Researcher: A lone tryptophan stands out in this site on a bacterial lipocalin-like domain-containing protein.

The target sequence is: MIDWKVFRGEDVIDPPLGPAEDCVGLLIYTEDGAMSASLSLAERAPFADGSLDGGTQEERAEAYRSIISYAGTYDVDEPSARVVHHVRIATVPHFVGTDLLRTCVFEGADMLKLDTPPMKIGGEWLESYILWQRNGAET

The starting minibinder is: GVTLEIEYEIDDDNELELELELRDDDDPDNRVRKSVKKKLLPGQEPVLQFAFRLDDGRWFQANIEVERDDDGDVEIEFKLYDLDDRRRR

Computed backbone of the complex, before any changes:
């Protein structure tokens, strides 16, 4: 993940997890039609209790605020340059069972920009994009 | 144009059942249906997103704003986006 921009009209505002340089991300599409997308702060505080199901209410809230992840299947519509993510697993609970439509823009051999229609972020309907770089890309 | 029809039920277990149908107003057989079940507790206002592809290749995204207020009443609003009409310049 190289860039993440959120737009309020023509103003660029911070994305939900903060600027892209403080984040890590992984986007996977498989040949058999599976996909996974994960976005996280690079530095996240561990829970004081080391149990798998640990964490106080505040620790769980902070952990949730620092990651957005979902996975499922996908379909590509090449004539329209679109991909649809059919969500089966998500950190955001209401994403499960929904479809997330993206417009694809390839920027050179190694870059993929995924634009979103307006999403509700911080109570506002805002457009955004994420720019992804192919792993190991210098080909 | 197109018409998006939304039907819902919510039961005593706080489970919302939402059914959507997008259809071409000029061709009743050109339609796409989707359904989902979700827990919806009082005070929650999720946004549910669905992508529809009509038989002629047109794509739409429906952003369904569902709210259950503190009294338990459910309100549904939606916006339908034709993504071929790009808004960013």
């Amino acid at each position: 993940m190289i860039d993440w921009k959120v737009f309020r009209g023509e103003d660029v505002i911070d994305p939900p997890l903060g600027p892209a340089e403080d984040c890590v991300g992984l986007l996977i599409y498989t040949e058999d039609g599976a996909m996974s997308a994960s976005l996280s702060l690079a530095e996240r505080a561990p829970f004081a209790d080391g149990s798998l199901d640990g964490g106080t209410q505040e620790e769980r809230a902070e952990a949730y605020r620092s990651i957005i992840s979902y996975a499922g299947t996908y379909d590509v519509d090449e004539p329209s340059a679109r991909v649809v993510h059919h969500v089966r697993i998500a950190t955001v609970p209401h994403f499960v069972g929904t479809d997330l439509l993206r417009t694809c823009v390839f920027e050179g051999a190694d870059m993929l920009k995924l634009d979103t229609p307006p999403m509700k972020i911080g109570g506002e309907w805002l457009e955004s994009y994420i720019l992804w770089q192919r792993n190991g890309a210098e080909t | 144009g197109v018409t998006l029809e939304i039907e819902y039920e919510i039961d005593d277990d706080n489970e919302l059942e939402l059914e959507l149908e997008l259809r071409d107003d000029d061709d009743p057989d050109n339609r796409v249906r989707k359904s989902v079940k979700k827990k919806l507790l009082p005070g929650q206002e999720p946004v549910l997103q669905f992508a529809f592809r009509l038989d002629d290749g047109r794509w739409f995204q429906a952003n369904i704003e569902v709210e259950r207020d503190d009294d338990g009443d459910v309100e549904i609003e939606f916006k339908l986006y034709d993504l071929d009409d790009r808004r960013r310049r």

How are mutants judged?

Modeller: Structures and binding effects alike are computed rather than measured, with a model scoring each interface. Each mutant is compared with the parent sequence, the best design so far. Mutations are always in the binder, and the residues they contact belong to the target.

Researcher: Binder A51, on strand 4, rests against V84 and L101, and its backbone hydrogen-bonds to D99. What does A51L do?

Modeller: The modelled interface deteriorates, and the binder cannot be placed reliably. Leucine may be awkward to fit among the existing neighbours.

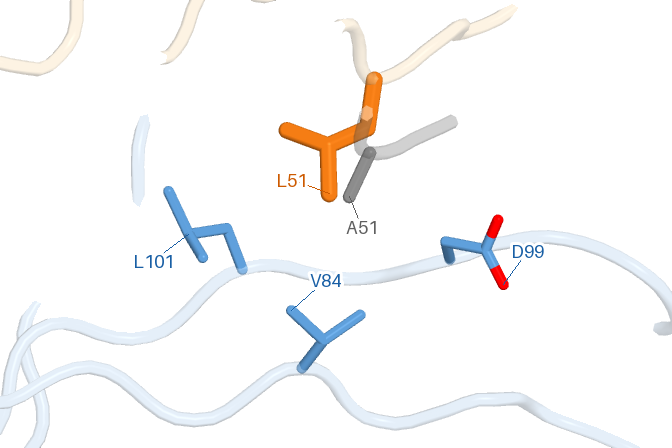
A51L beside target V84, D99 and L101, with the old side chain gray, the new one orange and target residues blue. Throughout, dashed lines are the polar contacts of just the one model drawn; the description keeps to bonds found in a majority of the models.

Researcher: What about A51E with W59Q and Q61L? On strand 5, W59 contacts D77, R82, V84 and L101, while Q61 touches P117 and bonds to L101's backbone.

Modeller: The score is essentially unchanged, so the parent sequence stays. E51 keeps its backbone bond but sits near D99's like charge, Q59 hydrogen-bonds to R82, and L61 lies against L101 and P117. Gains and losses may cancel.

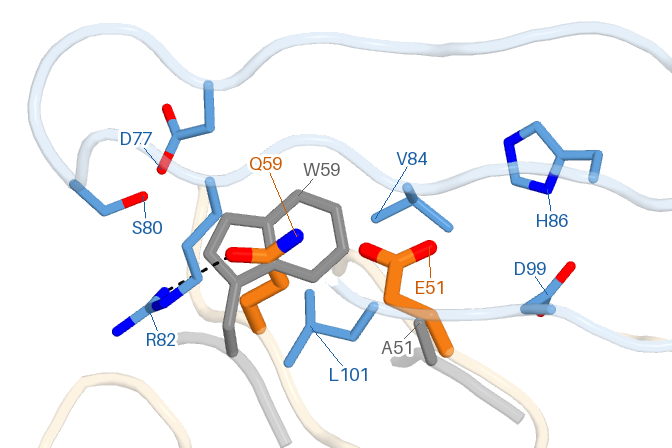
W59Q and A51E near target D77, R82, V84, D99 and L101.

Researcher: F50 leans on T98, while binder loop residues R86 and R87 lack steady partners. How do F50I, R86N and R87Y fare?

Modeller: They are computed to be unfavorable. No dependable structure emerges to show why.

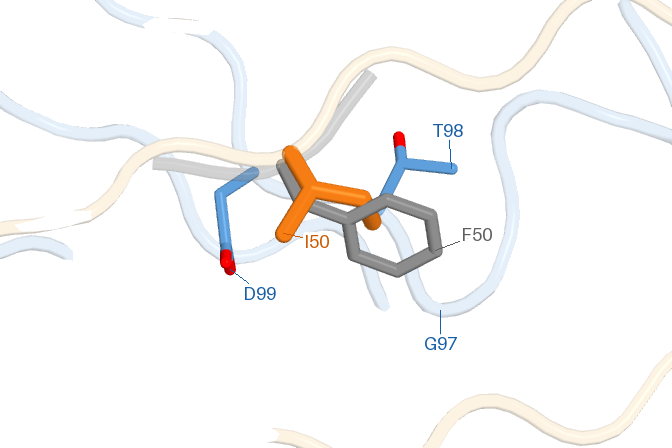
F50I beside target G97, T98 and D99.

Researcher: And E45D, E65Y, L83F and D84Y? E45 has no stable contact, E65 pairs with K120 and touches W125, L83 meets R82 and L101, and D84 pairs with R82.

Modeller: This mutant is inferior by the score, and its placement is uncertain. Removing salt-bridging acids may contribute.

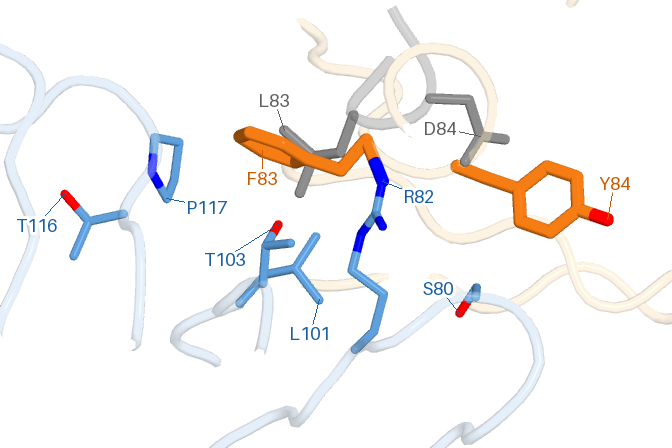
L83F and D84Y near target R82, L101 and P117.

Researcher: Consider K34N, L48F, Q49E and R53Y. K34 forms a salt bridge with D99, L48 touches H94 and T98, Q49 meets L100 and pairs backbones with D99, and R53 grazes D77.

Modeller: The modelled interface deteriorates sharply, with no trustworthy arrangement. Losing a positive charge and adding a negative one near target D99 is a plausible cause.

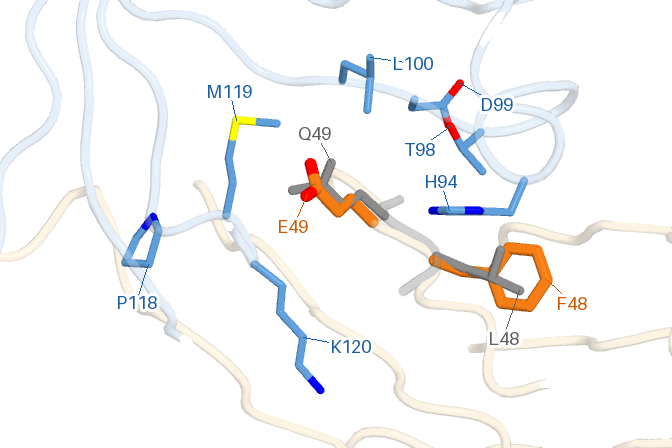
Q49E and L48F near target H94, T98, D99 and L100.

Researcher: What of F50W, E65F and R88N? F50 contacts T98, E65 contacts K120 and W125, and R88 just brushes E127.

Modeller: The combination is computed to be unfavorable. Its geometry is too uncertain to single out a cause.

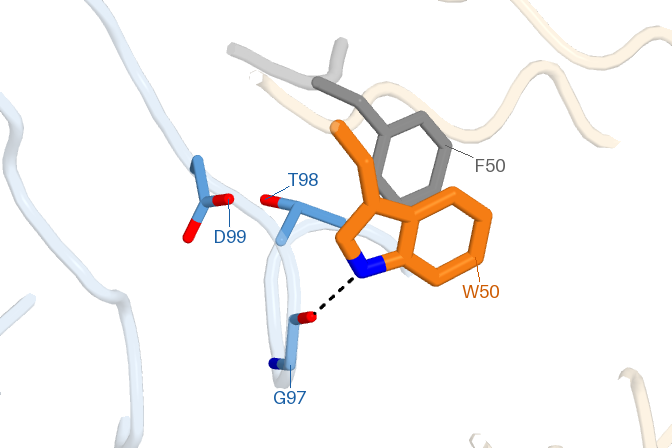
F50W beside target G97, T98 and D99.

Researcher: Suppose F50I and A51E join Y81H and D84S. The old residues meet T98, the V84 and L101 patch, P118 and R82, respectively.

Modeller: That is far inferior by the score, and no convincing complex forms. Repulsion between binder E51 and target D99 may contribute, though an earlier mutant tolerates it.

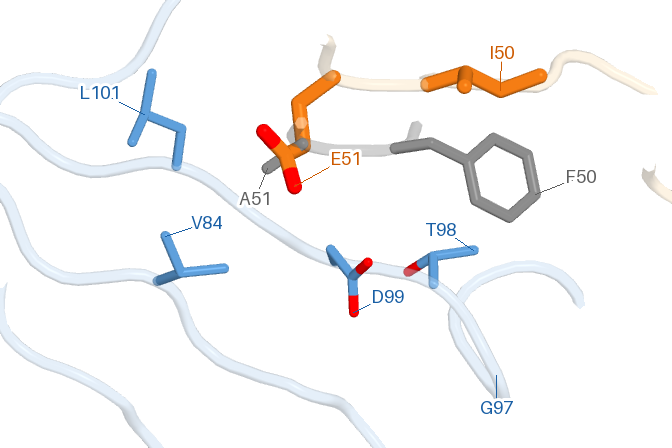
A51E and F50I near target V84, T98, D99 and L101.

Researcher: And L48Y alone, where leucine lies against H94 and T98?

Modeller: The modelled interface holds level, and the mutation is not kept. Tyrosine touches the same partners, suggesting room for a ring, although binder V47 loses contact with K120.

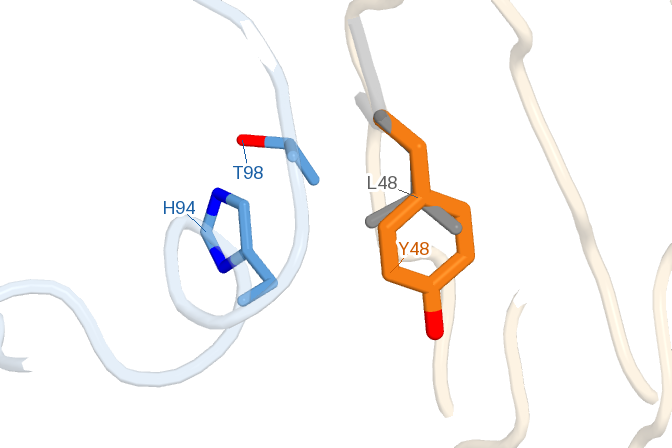
L48Y beside target H94 and T98.

Researcher: What about Q61H, L83M and R86Y? Q61 contacts L101 and P117, L83 contacts R82 and L101, and R86 has no regular partner.

Modeller: The modelled interface improves greatly, and this becomes the parent sequence. H61 touches P117 and hydrogen-bonds to P118's backbone. M83 keeps the backbone bond to R82 and spans L101 and P117, while Y86 meets P118 and bonds to E127. Rings and a flexible methionine probably suit this proline-rich surface, but the credit cannot be divided.

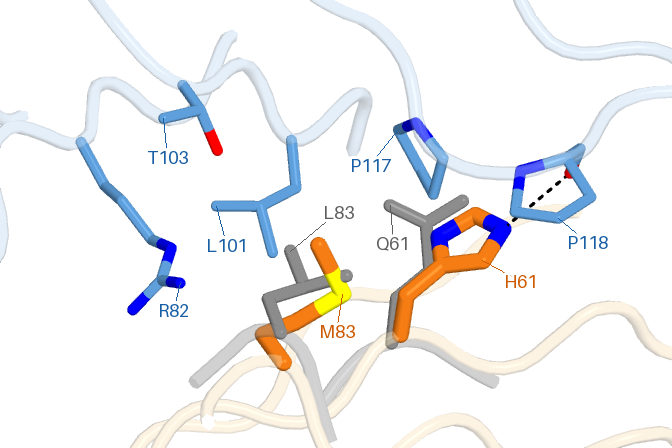
L83M and Q61H near target R82, L101, P117 and P118.

Researcher: In that parent sequence, tail residue R88 has no lasting contact. What does R88P do?

Modeller: It is computed to be favorable and is carried forward. P88 settles against T103, V105 and D115, and binder R89 gains backbone bonds to K113 and D115 and contact with Y129. Proline probably steadies the tail in a useful shape, outweighing the loss of binder D84's salt bridge to R82.

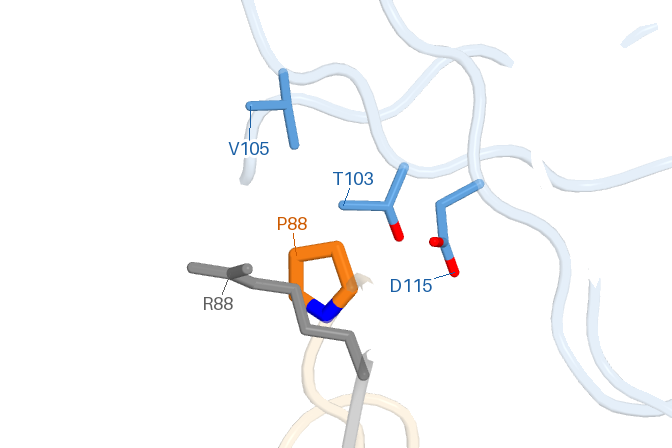
R88P beside target T103, V105 and D115.

Researcher: How about E15R, K38Q, W59I and K79R? E15 has no steady partner, and K38 touches H94 and bonds to the P93 and V96 backbones. W59 now contacts D77, S80, R82, V84 and L101, and K79 touches W125.

Modeller: This mutant is superior by the score and becomes the parent sequence. Q38 bonds to the H94 and V96 backbones, I59 touches D77 and L101, R79 stays on W125, and R15 remains unengaged. The binder's large tryptophan appears dispensable, but these contacts do not identify the source of the gain.

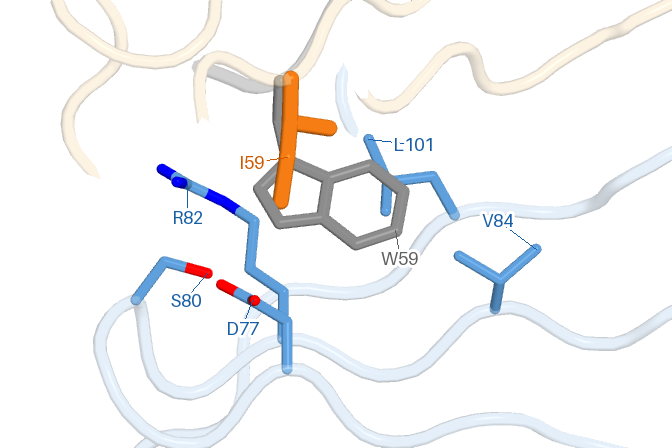
W59I near target D77, R82, V84 and L101.

Researcher: Terminal R89 now touches F7 and Y129, bonds to G9, K113 and D115, and forms a salt bridge with E127. What about R89W?

Modeller: The modelled interface deteriorates. Tryptophan only skims F7 and E127, and binder P88 loses T103. Arginine's reach and charge likely help anchor the tail.

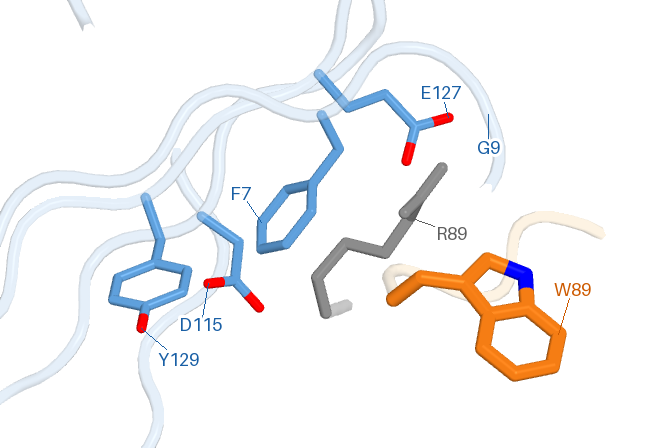
R89W near target F7, G9, D115, E127 and Y129.

Researcher: Take V36H, Q49F, H61L and E65Y. V36 touches G97, Q49 meets D99 and L100, H61 meets P117 and P118, and E65 touches W125.

Modeller: Together they are computed to be unfavorable. F49 reaches M119 and W125, and H36 and Y65 retain their partners. However, L61 cannot supply the side-chain bond to P118, and binder Q38 loses its contacts. The lost hydrogen bonds may outweigh the added packing.

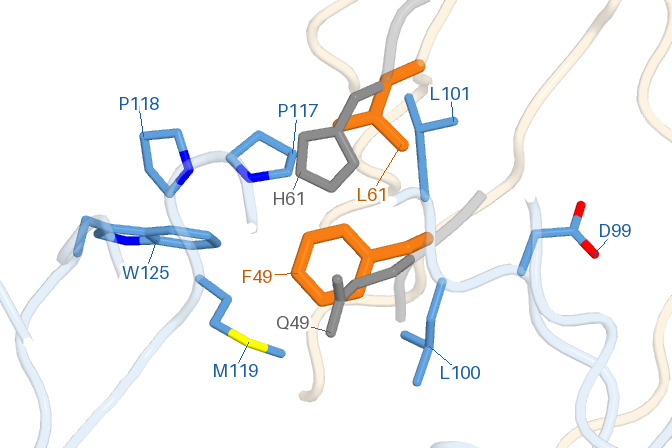
Q49F and H61L near target D99, L101, P117, M119 and W125.

Researcher: What happens with Q49K, F50H and R79Q? Q49 adjoins D99 and L100, F50 rests on T98, and R79 on W125.

Modeller: The result is far inferior by the score. K49 preserves the backbone pairing and Q79 still meets W125, but H50 makes only glancing contact with G97, T98 and D99. Binder V36 loses G97, and Q38 its hydrogen bonds. A more polar ring at position 50 may loosen this edge, though that mutation is not isolated.

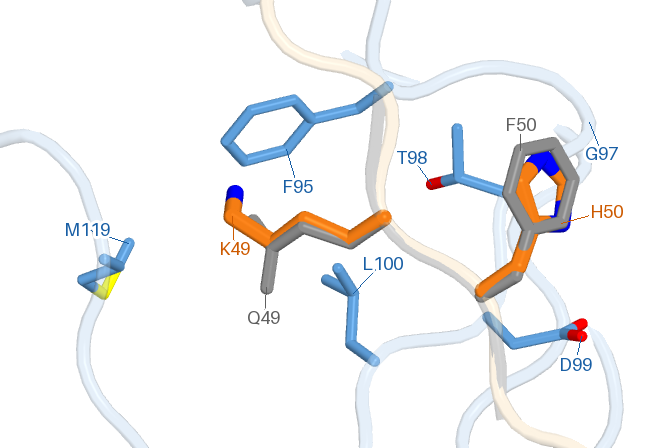
Q49K and F50H near target G97, T98, D99, L100 and M119.

Researcher: And H61E alone, replacing the histidine that lies on P117 and bonds to P118's backbone?

Modeller: It is computed to be unfavorable. Glutamate hardly reaches L101 or P117, and binder N63 also loses its bond to P118. An acid probably suits these nonpolar side chains poorly, and it cannot donate a hydrogen bond to a backbone carbonyl.

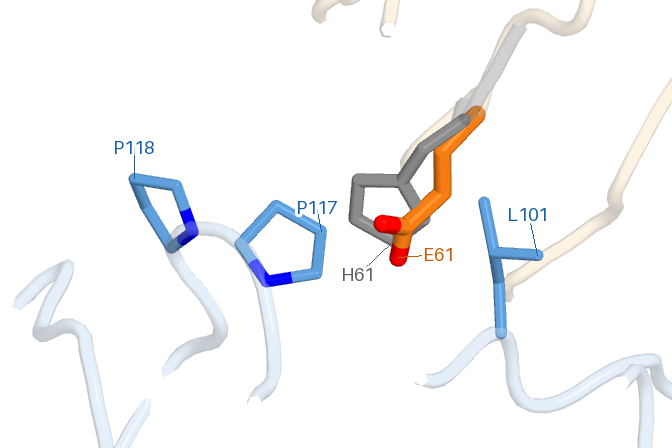
H61E beside target L101, P117 and P118.

Researcher: What about Q38E, Q49Y and F50P? Q38 bonds to H94 and V96, Q49 pairs with D99's backbone, and F50 covers T98.

Modeller: The modelled interface deteriorates severely. Y49 finds F95, L100, M119 and K120, but the pairing with D99 disappears, and E38 and P50 scarcely contact the target. Proline likely distorts the strand, while glutamate lacks glutamine's hydrogen-bond donor.

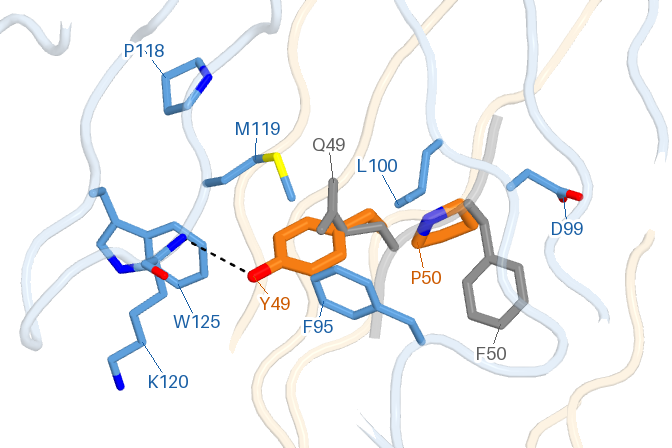
Q49Y and F50P near target F95, D99, L100, M119 and K120.

Researcher: How do Q49E, R79I and P88Y fare? Q49 meets D99 and L100, R79 meets W125, and P88 sits against T103, V105 and D115.

Modeller: By the score, they are inferior. E49 and I79 keep those partners, but Y88 loses V105, and binder H61 loses its bond to P118. A looser tail or an acid near target D99 could be responsible.

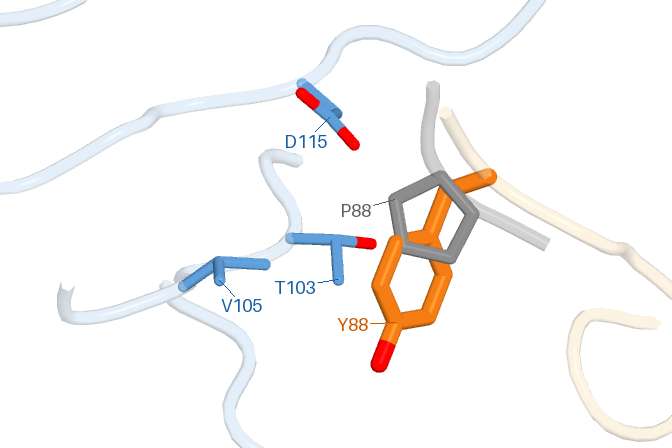
P88Y beside target T103, V105 and D115.

Researcher: Which design is best overall?

Modeller: The one carrying E15R, K38Q, W59I, Q61H, K79R, L83M, R86Y and R88P. It is far superior to the start by the score, and its interface is predicted with confidence.

Its sequence is: GVTLEIEYEIDDDNRLELELELRDDDDPDNRVRKSVKQKLLPGQEPVLQFAFRLDDGRIFHANIEVERDDDGDVEIEFRLYDMDDYRPR

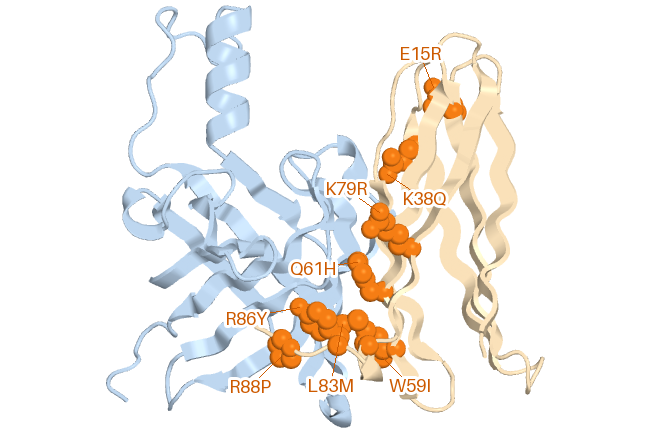
The final complex, with the target pale blue, the binder pale orange and side chains that differ from the start as orange spheres.

Researcher: What does this target want from a binder?

Modeller: The predictions favor a binder strand whose backbone bonds to target D99 through positions 49 and 51, with leucine or tyrosine at 48, glutamine at 49, phenylalanine at 50 and alanine at 51. Alongside it, binder K34 complements D99's charge, and Q38 donates hydrogen bonds to the target backbone.

Around target L101, P117 and P118, they favor a hydrogen-bonding ring at binder 61 together with methionine at 83 and tyrosine at 86. Isoleucine suffices at 59, and binder V47, N63, E65 and R79 surround target W125. In the tail, single mutations support a rigid proline at 88 and a long, positive arginine at 89 near target E127.

The predictions disfavor leucine at binder 51, glutamate at 61 and tryptophan at 89. Replacing F50 or Q49 also looks risky, though that evidence comes only from combined mutations.